# Tuning a minibinder against 5-formyltetrahydrofolate cyclo-ligase

The target is 5-formyltetrahydrofolate cyclo-ligase, an enzyme of folate metabolism, from Caldimicrobium sp.

Target sequence: MSVHQEEKTKLRSLFLAKREALSEVLVKDLSCKISQEAFKFILLQGFTKLAFYMAKGKEVSLSKAIGKSFIEGKGVYLPKTWLKERRLTFHRVYSFSDFVPGPFGLLEPNPKNEEADLGSLEVIFIPGLAFDVKGYRLGYGGGFYDRVLRETSALKVGVCYSFQLVECLPVEPHDVPVDLILTEDGTIQCQKP

The starting minibinder has 83 residues: SELLRLLAPVLEEQYGQAPDIEVSIEPDDDVLRVRIREGDDVLDFSITDDHVTGSGNDPELVSDIRAQFSFRLDMIQAELDSR

Modelled complex:
């Protein structure tokens, strides 16, 4: 039995409750600030092959950064979820109409579009319920991003609200930390071991 | 509004590709009303330029779909701003 898994389960419940307590207005306002910082960072670094996530529920939404990335002609890749395999593939998306219906009417990138080589992505924005100052992530428990983190060569940017950034999370030996954390308070360089 | 006028046909085309999902879209000047039905699940949304509200028997699914509509509104707005 992993003591860390029990701790993670309790922490997931805690951070889910905190996030659900956010008002819709606050989610929108904070997401706007974070998106602006994300896009500014993309431009400053000169990145052109970008992986984003599609926000679920009250996650930070990077929709404005995605929209601006389209306008600038950047390569935008979004995830398709393979529930049975518990993995993600990232597919090129060209416009807001470039989606197909998935389970329960949730839209996903068109799987016929170019699939990203995870080794060719320059930056990947990663959601989580919490991040610690070393870059370790508390996810939803399905392991979907854990494989992506192990396989990509991209700069890994964790995205969360400032209250989701903590000093320390339970860490398993195979966990891969992100490189940077982006909140409404700005970008945090993760501490290296 | 122009935002909603651009959104409605995109939603009709996208959901029209889903044989197990019935979608009705009712535009009304400043509001776009969307009903999504799959089996016994019925989800209702009201979309304006500023916000999306929704209801249904699965609150987590409602929240996720609302986020997707907000995502699309932001994308259309970005395209309009670039013109």
């Amino acid at each position: 039995m992993s003591v860390h898994q029990e701790e993670k389960t309790k922490l997931r419940s805690l951070f889910l409750a905190k996030r659900e307590a956010l008002s819709e207005v606050l989610v929108k306002d904070l997401s706007c600030k974070i998106s602006q910082e994300a896009f500014k960072f993309i431009l400053l670094q000169g990145f052109t092959k970008l992986a984003f996530y599609m926000a679920k529920g009250k996650e930070v939404s990077l929709s404005k950064a995605i929209g601006k990335s389209f306008i600038e002609g950047k390569g935008v890749y979004l995830p398709k979820t393979w529930l049975k395999e518990r993995r993600l593939t990232f597919h090129r998306v060209y416009s807001f109409s470039d989606f197909v219906p998935g389970p329960f009417g949730l839209l996903e990138p068109n799987p016929k579009n170019e699939e990203a080589d995870l080794g060719s992505l320059e930056v990947i924005f990663i959601p989580g319920l919490a991040f610690d100052v070393k870059g370790y992530r508390l996810g939803y428990g399905g392991g979907f991003y854990d494989r992506v983190l192990r396989e990509t060569s991209a700069l890994k940017v964790g995205v969360c609200y400032s209250f989701q950034l903590v000093e320390c999370l339970p860490v398993e030996p195979h966990d891969v930390p992100v490189d940077l954390i982006l909140t409404e308070d700005g970008t945090i360089q993760c501490q290296k071991p | 509004s122009e935002l909603l006028r651009l959104l409605a046909p995109v939603l009709e085309e996208q959901y029209g590709q889903a044989p197990d999902i019935e979608v009705s879209i009712e535009p009304d000047d400043d509001v776009l009303r969307v009903r999504i039905r799959e089996g016994d699940d019925v989800l209702d949304f009201s979309i304006t330029d500023d916000h999306v509200t929704g209801s249904g028997n699965d609150p987590e699914l409602v929240s996720d779909i609302r986020a997707q509509f907000s995502f699309r509104l932001d994308m259309i707005q970005a395209e309009l701003d670039s013109r």

The site on the target includes a helical face from S63 to I71, the nearby M54 to K58, and a largely hydrophobic stretch from F96 to L107. Target E24 and K28 lie on another helix.

Every structure and outcome here comes from computer prediction, and no binding was measured. Each variant is compared with the parent, the best design so far, and all swaps are in the binder.

## A18Y+I21M+D74W

Binder loop residue A18 rests on target P101, while I21 grazes target G102, F104 and G105. D74, in helix 2, hydrogen-bonds to target S63 and forms a salt bridge with K64. Does A18Y+I21M+D74W do anything to predicted binding?

Yes, it weakens it greatly, leaving no reliable pose. Two large aromatics may crowd the interface, and tryptophan cannot keep the salt bridge, but no single swap can be blamed.

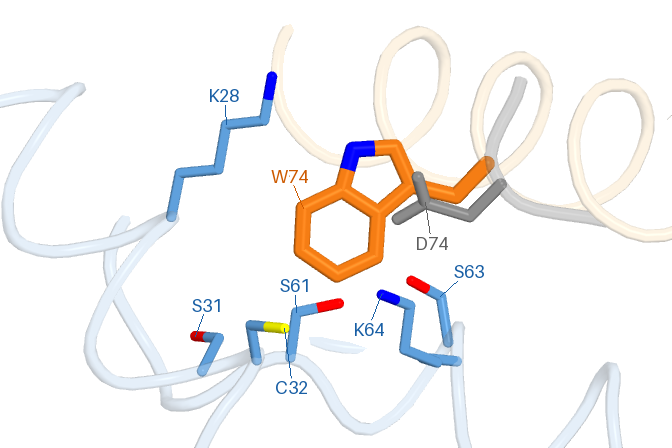
D74W near target S61, S63 and K64, with the old side chain gray, the new one orange and target residues blue. Dashes in these pictures mark polar contacts in a single prediction; the text follows the consensus of the predictions, so the two can differ.

## D41K+A78V

D41, in binder strand 3, has no steady contact, and A78, in helix 2, touches target G67. Briefly, what does D41K+A78V do to modelled binding?

It improves it, and this variant becomes the parent. K41 reaches target F104, and V78 covers target K64, G67 and K68. Glycine leaves room on a helix surface, which valine plausibly fills better than alanine, though either swap could be responsible. The gain comes despite binder D74 losing its salt bridge and M75 losing touch with target I66.

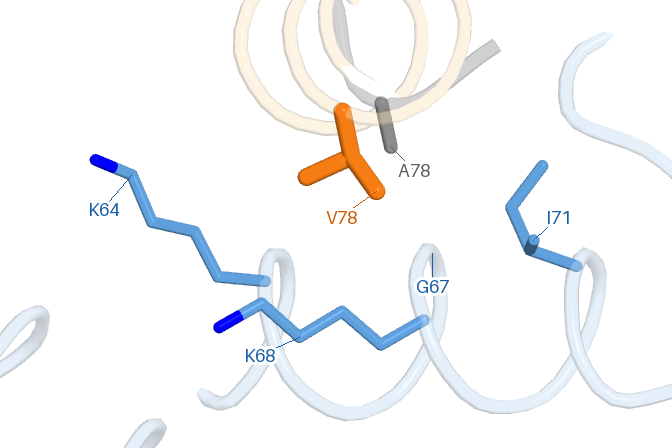
A78V beside target K64, G67, K68 and I71.

## H51E

H51 sits in binder strand 4 and makes no lasting contact with the target. Is the H51E variant predicted to be a poorer binder than the parent?

Yes, far poorer, with no dependable pose. Interface contacts do not explain this. The new negative charge may disturb the binder's own structure.

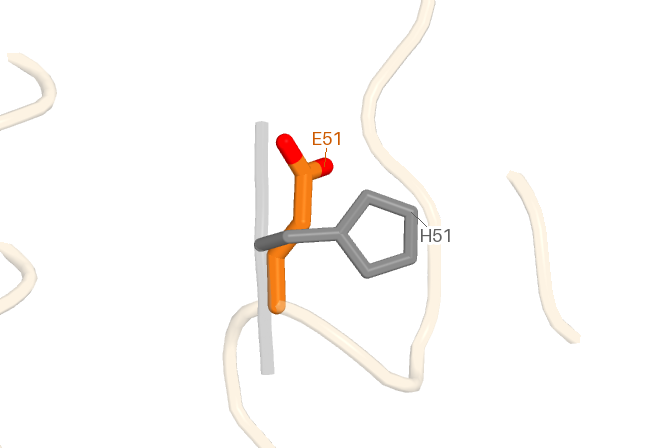
H51E overlaid on the parent, with no target residue close enough to draw.

## Q68N

Q68, in binder helix 2, lies against target L106 and L107 and hydrogen-bonds to the L107 backbone. Is Q68N expected to be worse at binding than the parent?

No, they are comparable, and the parent stays. The shorter amide keeps the hydrogen bond and the L106 contact, which may be enough to tolerate less packing on L107. Binder E79 also picks up target F96.

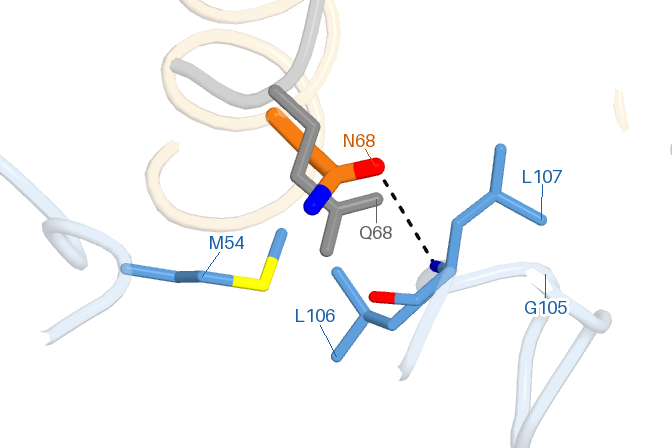
Q68N among target M54, G105, L106 and L107.

## H51E+R66K+Q68N

Binder R66, in helix 2, forms a salt bridge with target E24. Q68 bonds to the target L107 backbone, and H51 has no steady partner. Does H51E+R66K+Q68N change computed binding at all?

Yes, it weakens it sharply, and no trustworthy pose emerges. H51E did as much alone, so this says little about lysine at 66.

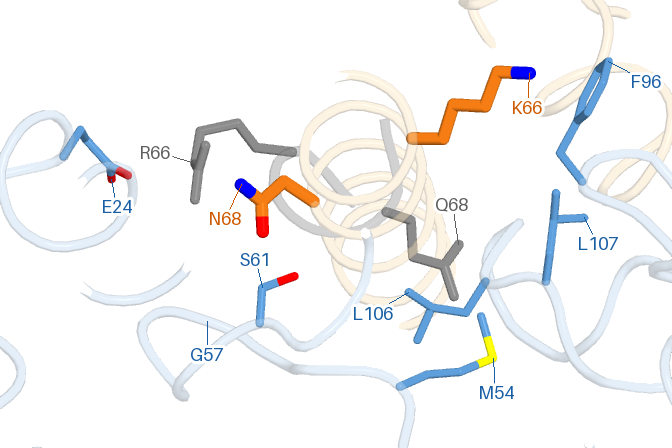
Q68N and R66K overlaid on the parent, near target E24, L106 and L107.

## V10I+L61A+R72V

V10, in binder helix 1, touches target F96 and S97. In helix 2, L61 sits against target F104 and L106, and R72 against L107. What does V10I+L61A+R72V mean for predicted binding?

It has little effect, so the parent is kept. A61 loses its contacts, I10 keeps only F96, and binder Q14 drops its hydrogen bond to target S97. Meanwhile V72 meets F96, binder I65 meets F104, and binder M75 regains I66. The gains may offset the losses.

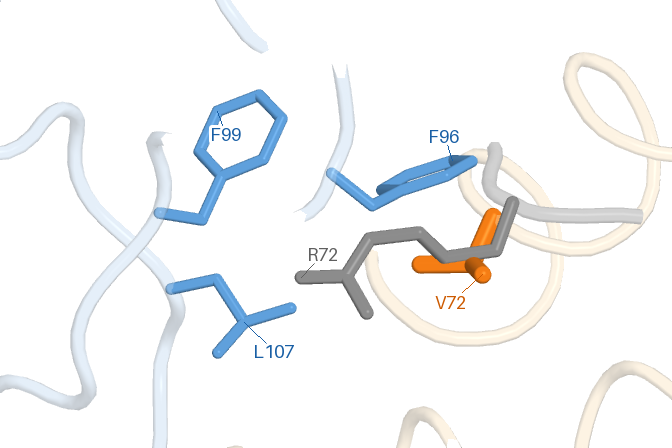
R72V near target F96, F99 and L107.

## H51E+Q68N

Binder H51 has no regular contact, while Q68 lies on target L106 and L107. Is H51E+Q68N modelled as a poorer binder than the parent?

Yes, much poorer, and its placement is uncertain. Since Q68N was neutral alone, H51E is the likely cause.

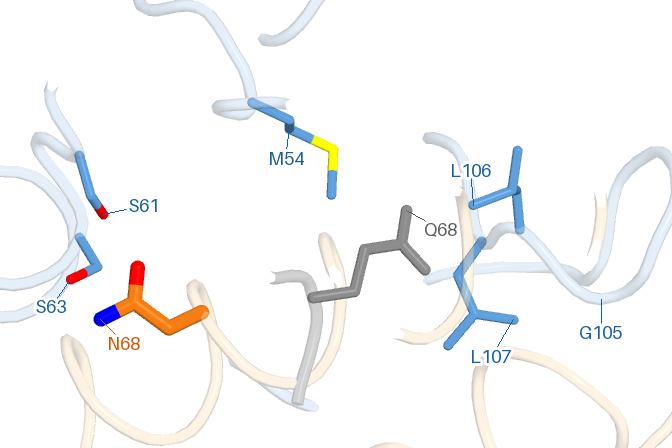
Q68N overlaid on the parent, near target M54, L106 and L107.

## A18V+Q68Y

Binder A18 touches target P101, and Q68 offers its amide to the target L107 backbone. Is A18V+Q68Y predicted to bind worse than the parent?

Yes, worse, and it is set aside. V18 still touches P101. Y68 contacts target M54, L106 and L107 but lacks the hydrogen bond that both glutamine and asparagine make. Extra packing may not repay that loss, although A18V could also contribute.

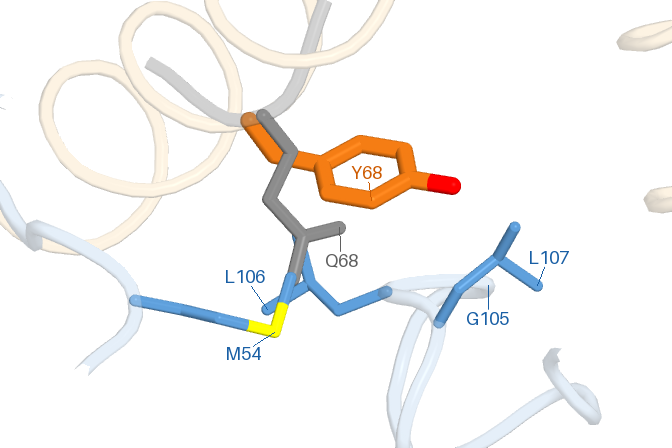
Q68Y beside target M54, L106 and L107.

## S55A

S55, in binder strand 4, has no consistent contact with the target. Does S55A do anything to modelled binding?

Yes, it weakens it severely, and the binder cannot be placed with confidence. The contacts offer no explanation, but the hydroxyl might support the binder's fold.

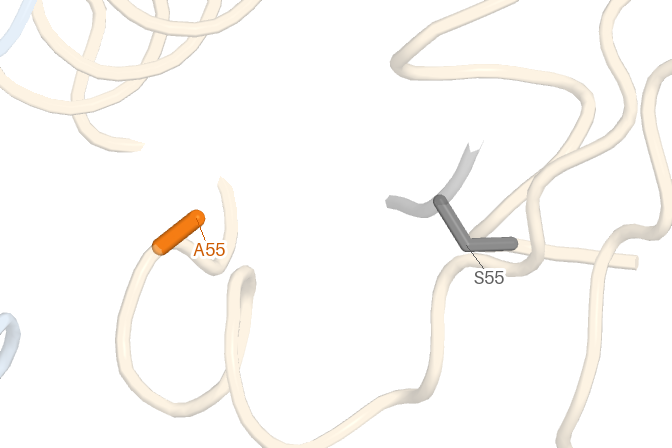
S55A overlaid on the parent, with no target residue near enough to show.

## E38R

E38, in binder strand 2, rests on target F104 and hydrogen-bonds to its backbone. In short, how does E38R affect predicted binding?

It has essentially no effect, and the parent remains. R38 only brushes target P103 and F104. Binder I65 loses target L106, while E79 gains F96. Tolerance of a charge reversal suggests that the glutamate's hydrogen bond is dispensable.

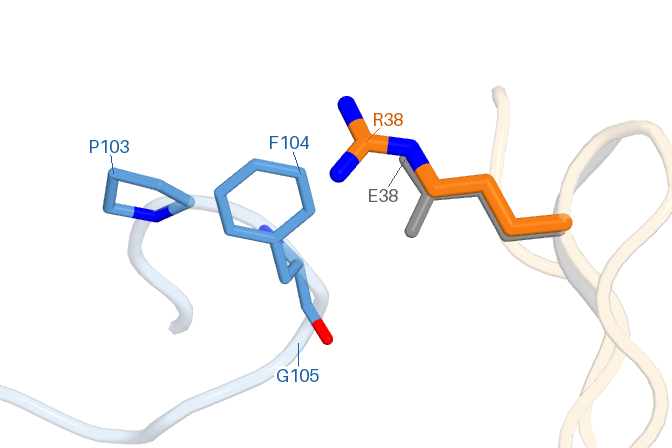
E38R near target P103, F104 and G105.

## D50Q+M75H

Binder loop residue D50 hydrogen-bonds through its backbone to target K28. M75, in helix 2, nestles against target F70 and F96. Is D50Q+M75H expected to be a poorer binder than the parent?

Yes, by a wide margin, with no convincing pose. Polar histidine probably suits this greasy patch less than methionine does, but D50Q may also unsettle its loop.

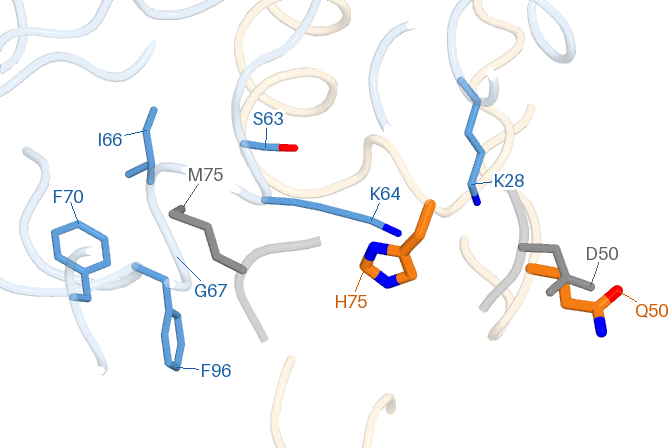
M75H and D50Q overlaid on the parent, near target K28, F70 and F96.

## R66I

Binder R66 lies against target E24 and pairs with its charge. Is R66I worse than the parent in computed binding?

No, they are about level, and the parent stands. I66 hardly reaches E24, so the salt bridge seems to add little, as is common for ion pairs open to water.

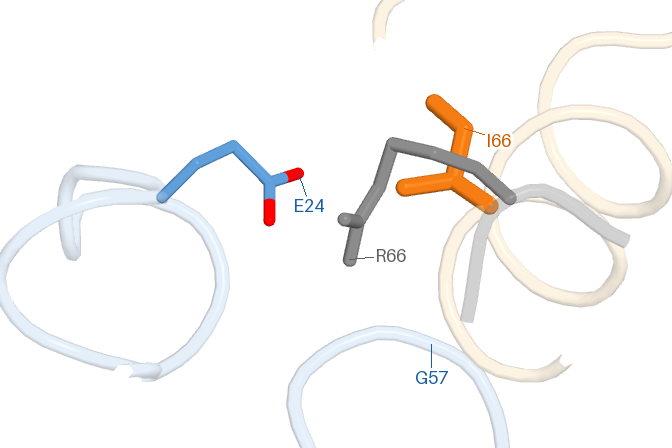
R66I near target E24 and G57.

## I65H

I65, in binder helix 2, leans on target L106. Does I65H make any difference to predicted binding?

Yes, it strengthens it, and this variant is the new parent. H65 keeps L106, adds target G105 and hydrogen-bonds to the F104 backbone. Binder D64 now touches L106 too. Histidine probably fits because one ring can both pack and satisfy an exposed backbone group.

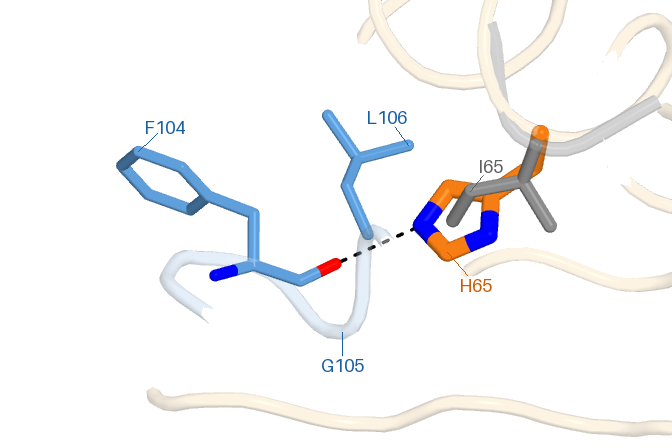
I65H beside target F104, G105 and L106.

## H51E

In the parent carrying H65, binder H51 still has no steady target contact. What does H51E do to modelled binding here?

It impairs it greatly. The binder takes a different pose, in which E51 also lacks a steady partner. The effect again looks indirect.

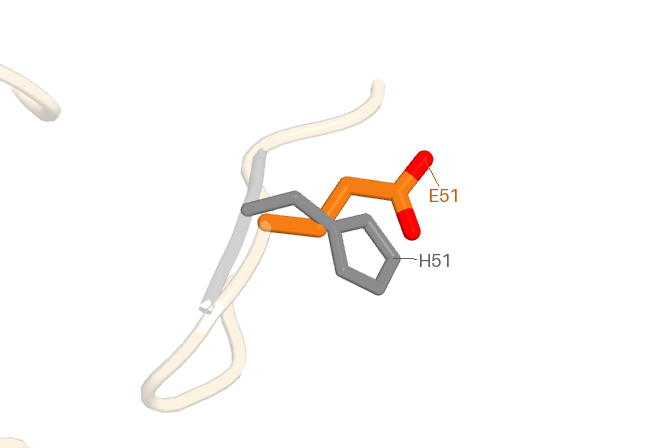
H51E with the parent laid onto the variant, and no target residue within drawing range.

## V10I+E38D+F71M

Binder V10 touches target F96 and S97, and E38 bonds to the target F104 backbone. F71, in helix 2, sits among target M54, S63, I66 and F99. Is V10I+E38D+F71M predicted to be a poorer binder than the parent?

No, it is a better one, and it becomes the parent. I10 keeps both contacts, D38 merely skims F104 and G105, and M71 retains M54 and S63. Binder M75 shifts from target F70 to I66. Flexible methionine may let the helix settle more comfortably, but the contacts do not clearly explain the gain or single out a swap.

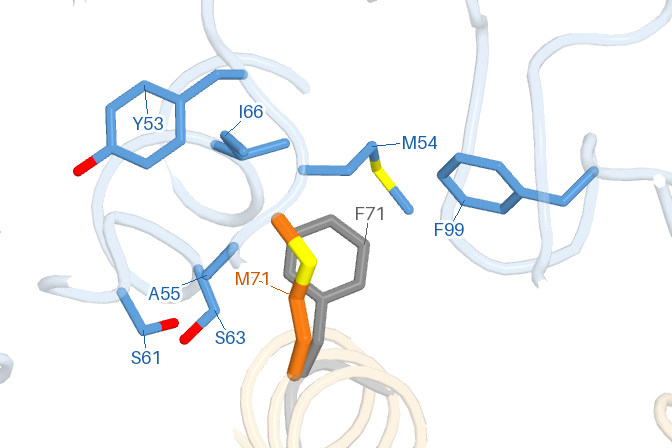
F71M among target M54, S63, I66 and F99.

## H65S+E79Y

Binder H65 bonds to the target F104 backbone and covers G105 and L106. E79, also in helix 2, touches target F96. Is H65S+E79Y expected to bind worse than the parent?

No, they are comparable, so the parent is retained. S65 loses the hydrogen bond and scarcely meets L106. Y79 spans target I71 and F96, and binder M71 gains target A55. The tyrosine's hydrophobic contact may compensate for the missing histidine.

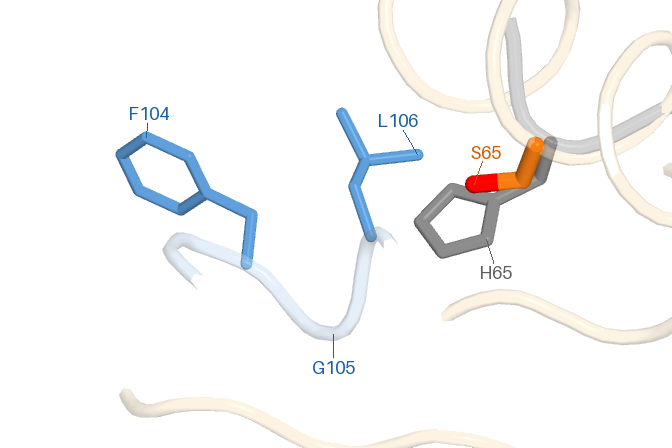
H65S near target F104, G105 and L106.

## D38Y+H51E+Q68N

Binder D38 lightly touches target F104 and G105, H51 has no steady contact, and Q68 bonds to the target L107 backbone. Does D38Y+H51E+Q68N alter predicted binding?

Yes, it weakens it drastically, leaving no credible pose. Every variant containing H51E has fared this badly, so D38Y cannot be judged separately.

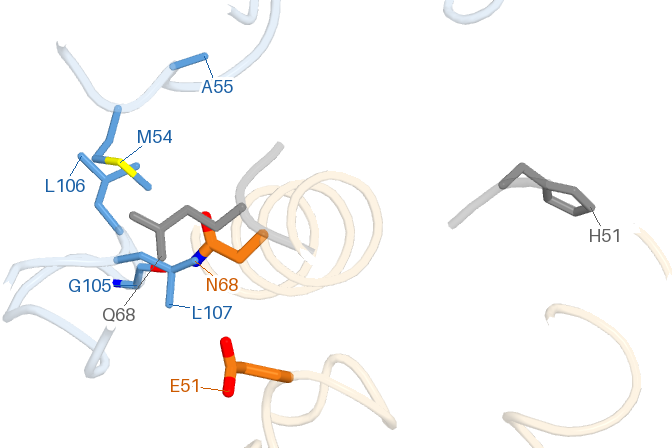
Q68N and H51E, with target M54, L106 and L107 drawn.

## The resulting design

The best design carries V10I+E38D+D41K+I65H+F71M+A78V. It is predicted to bind far better than the start, with a confidently modelled interface.

Its sequence is: SELLRLLAPILEEQYGQAPDIEVSIEPDDDVLRVRIRDGDKVLDFSITDDHVTGSGNDPELVSDHRAQFSMRLDMIQVELDSR

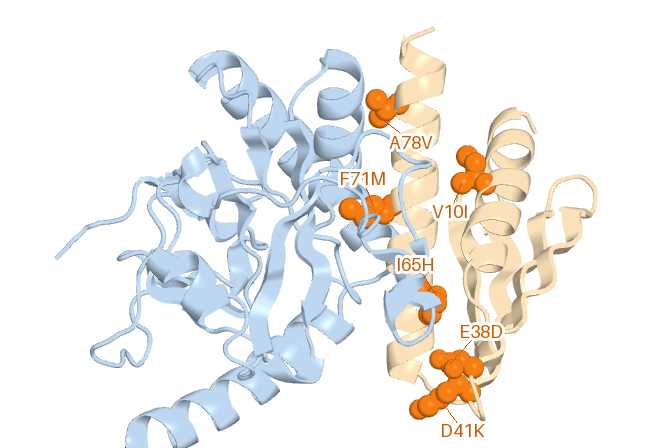
The whole final complex, with the target pale blue, the binder pale orange and side chains that differ from the start as orange spheres.

## What this target wants

The predictions favor a helix that combines hydrophobic packing with hydrogen bonds to the target's backbone. Along target F104 to L107, that means histidine at binder 65 and an amide, glutamine or asparagine, at 68. Binder Q14 and Y15 add backbone bonds from helix 1, though neither was swapped.

Over the target's helical face and F96, the models favor nonpolar side chains: isoleucine at binder 10, methionine at 71 and 75, and valine at 78. The evidence for these comes only from combined swaps. Binder positions 38 and 66 appear tolerant, and the salt bridges to target E24 and K64 seem optional.

The predictions argue most clearly against H51E and S55A, although neither position steadily touches the target. They also caution against the combinations that put tyrosine at 68, tryptophan at 74 or histidine at 75.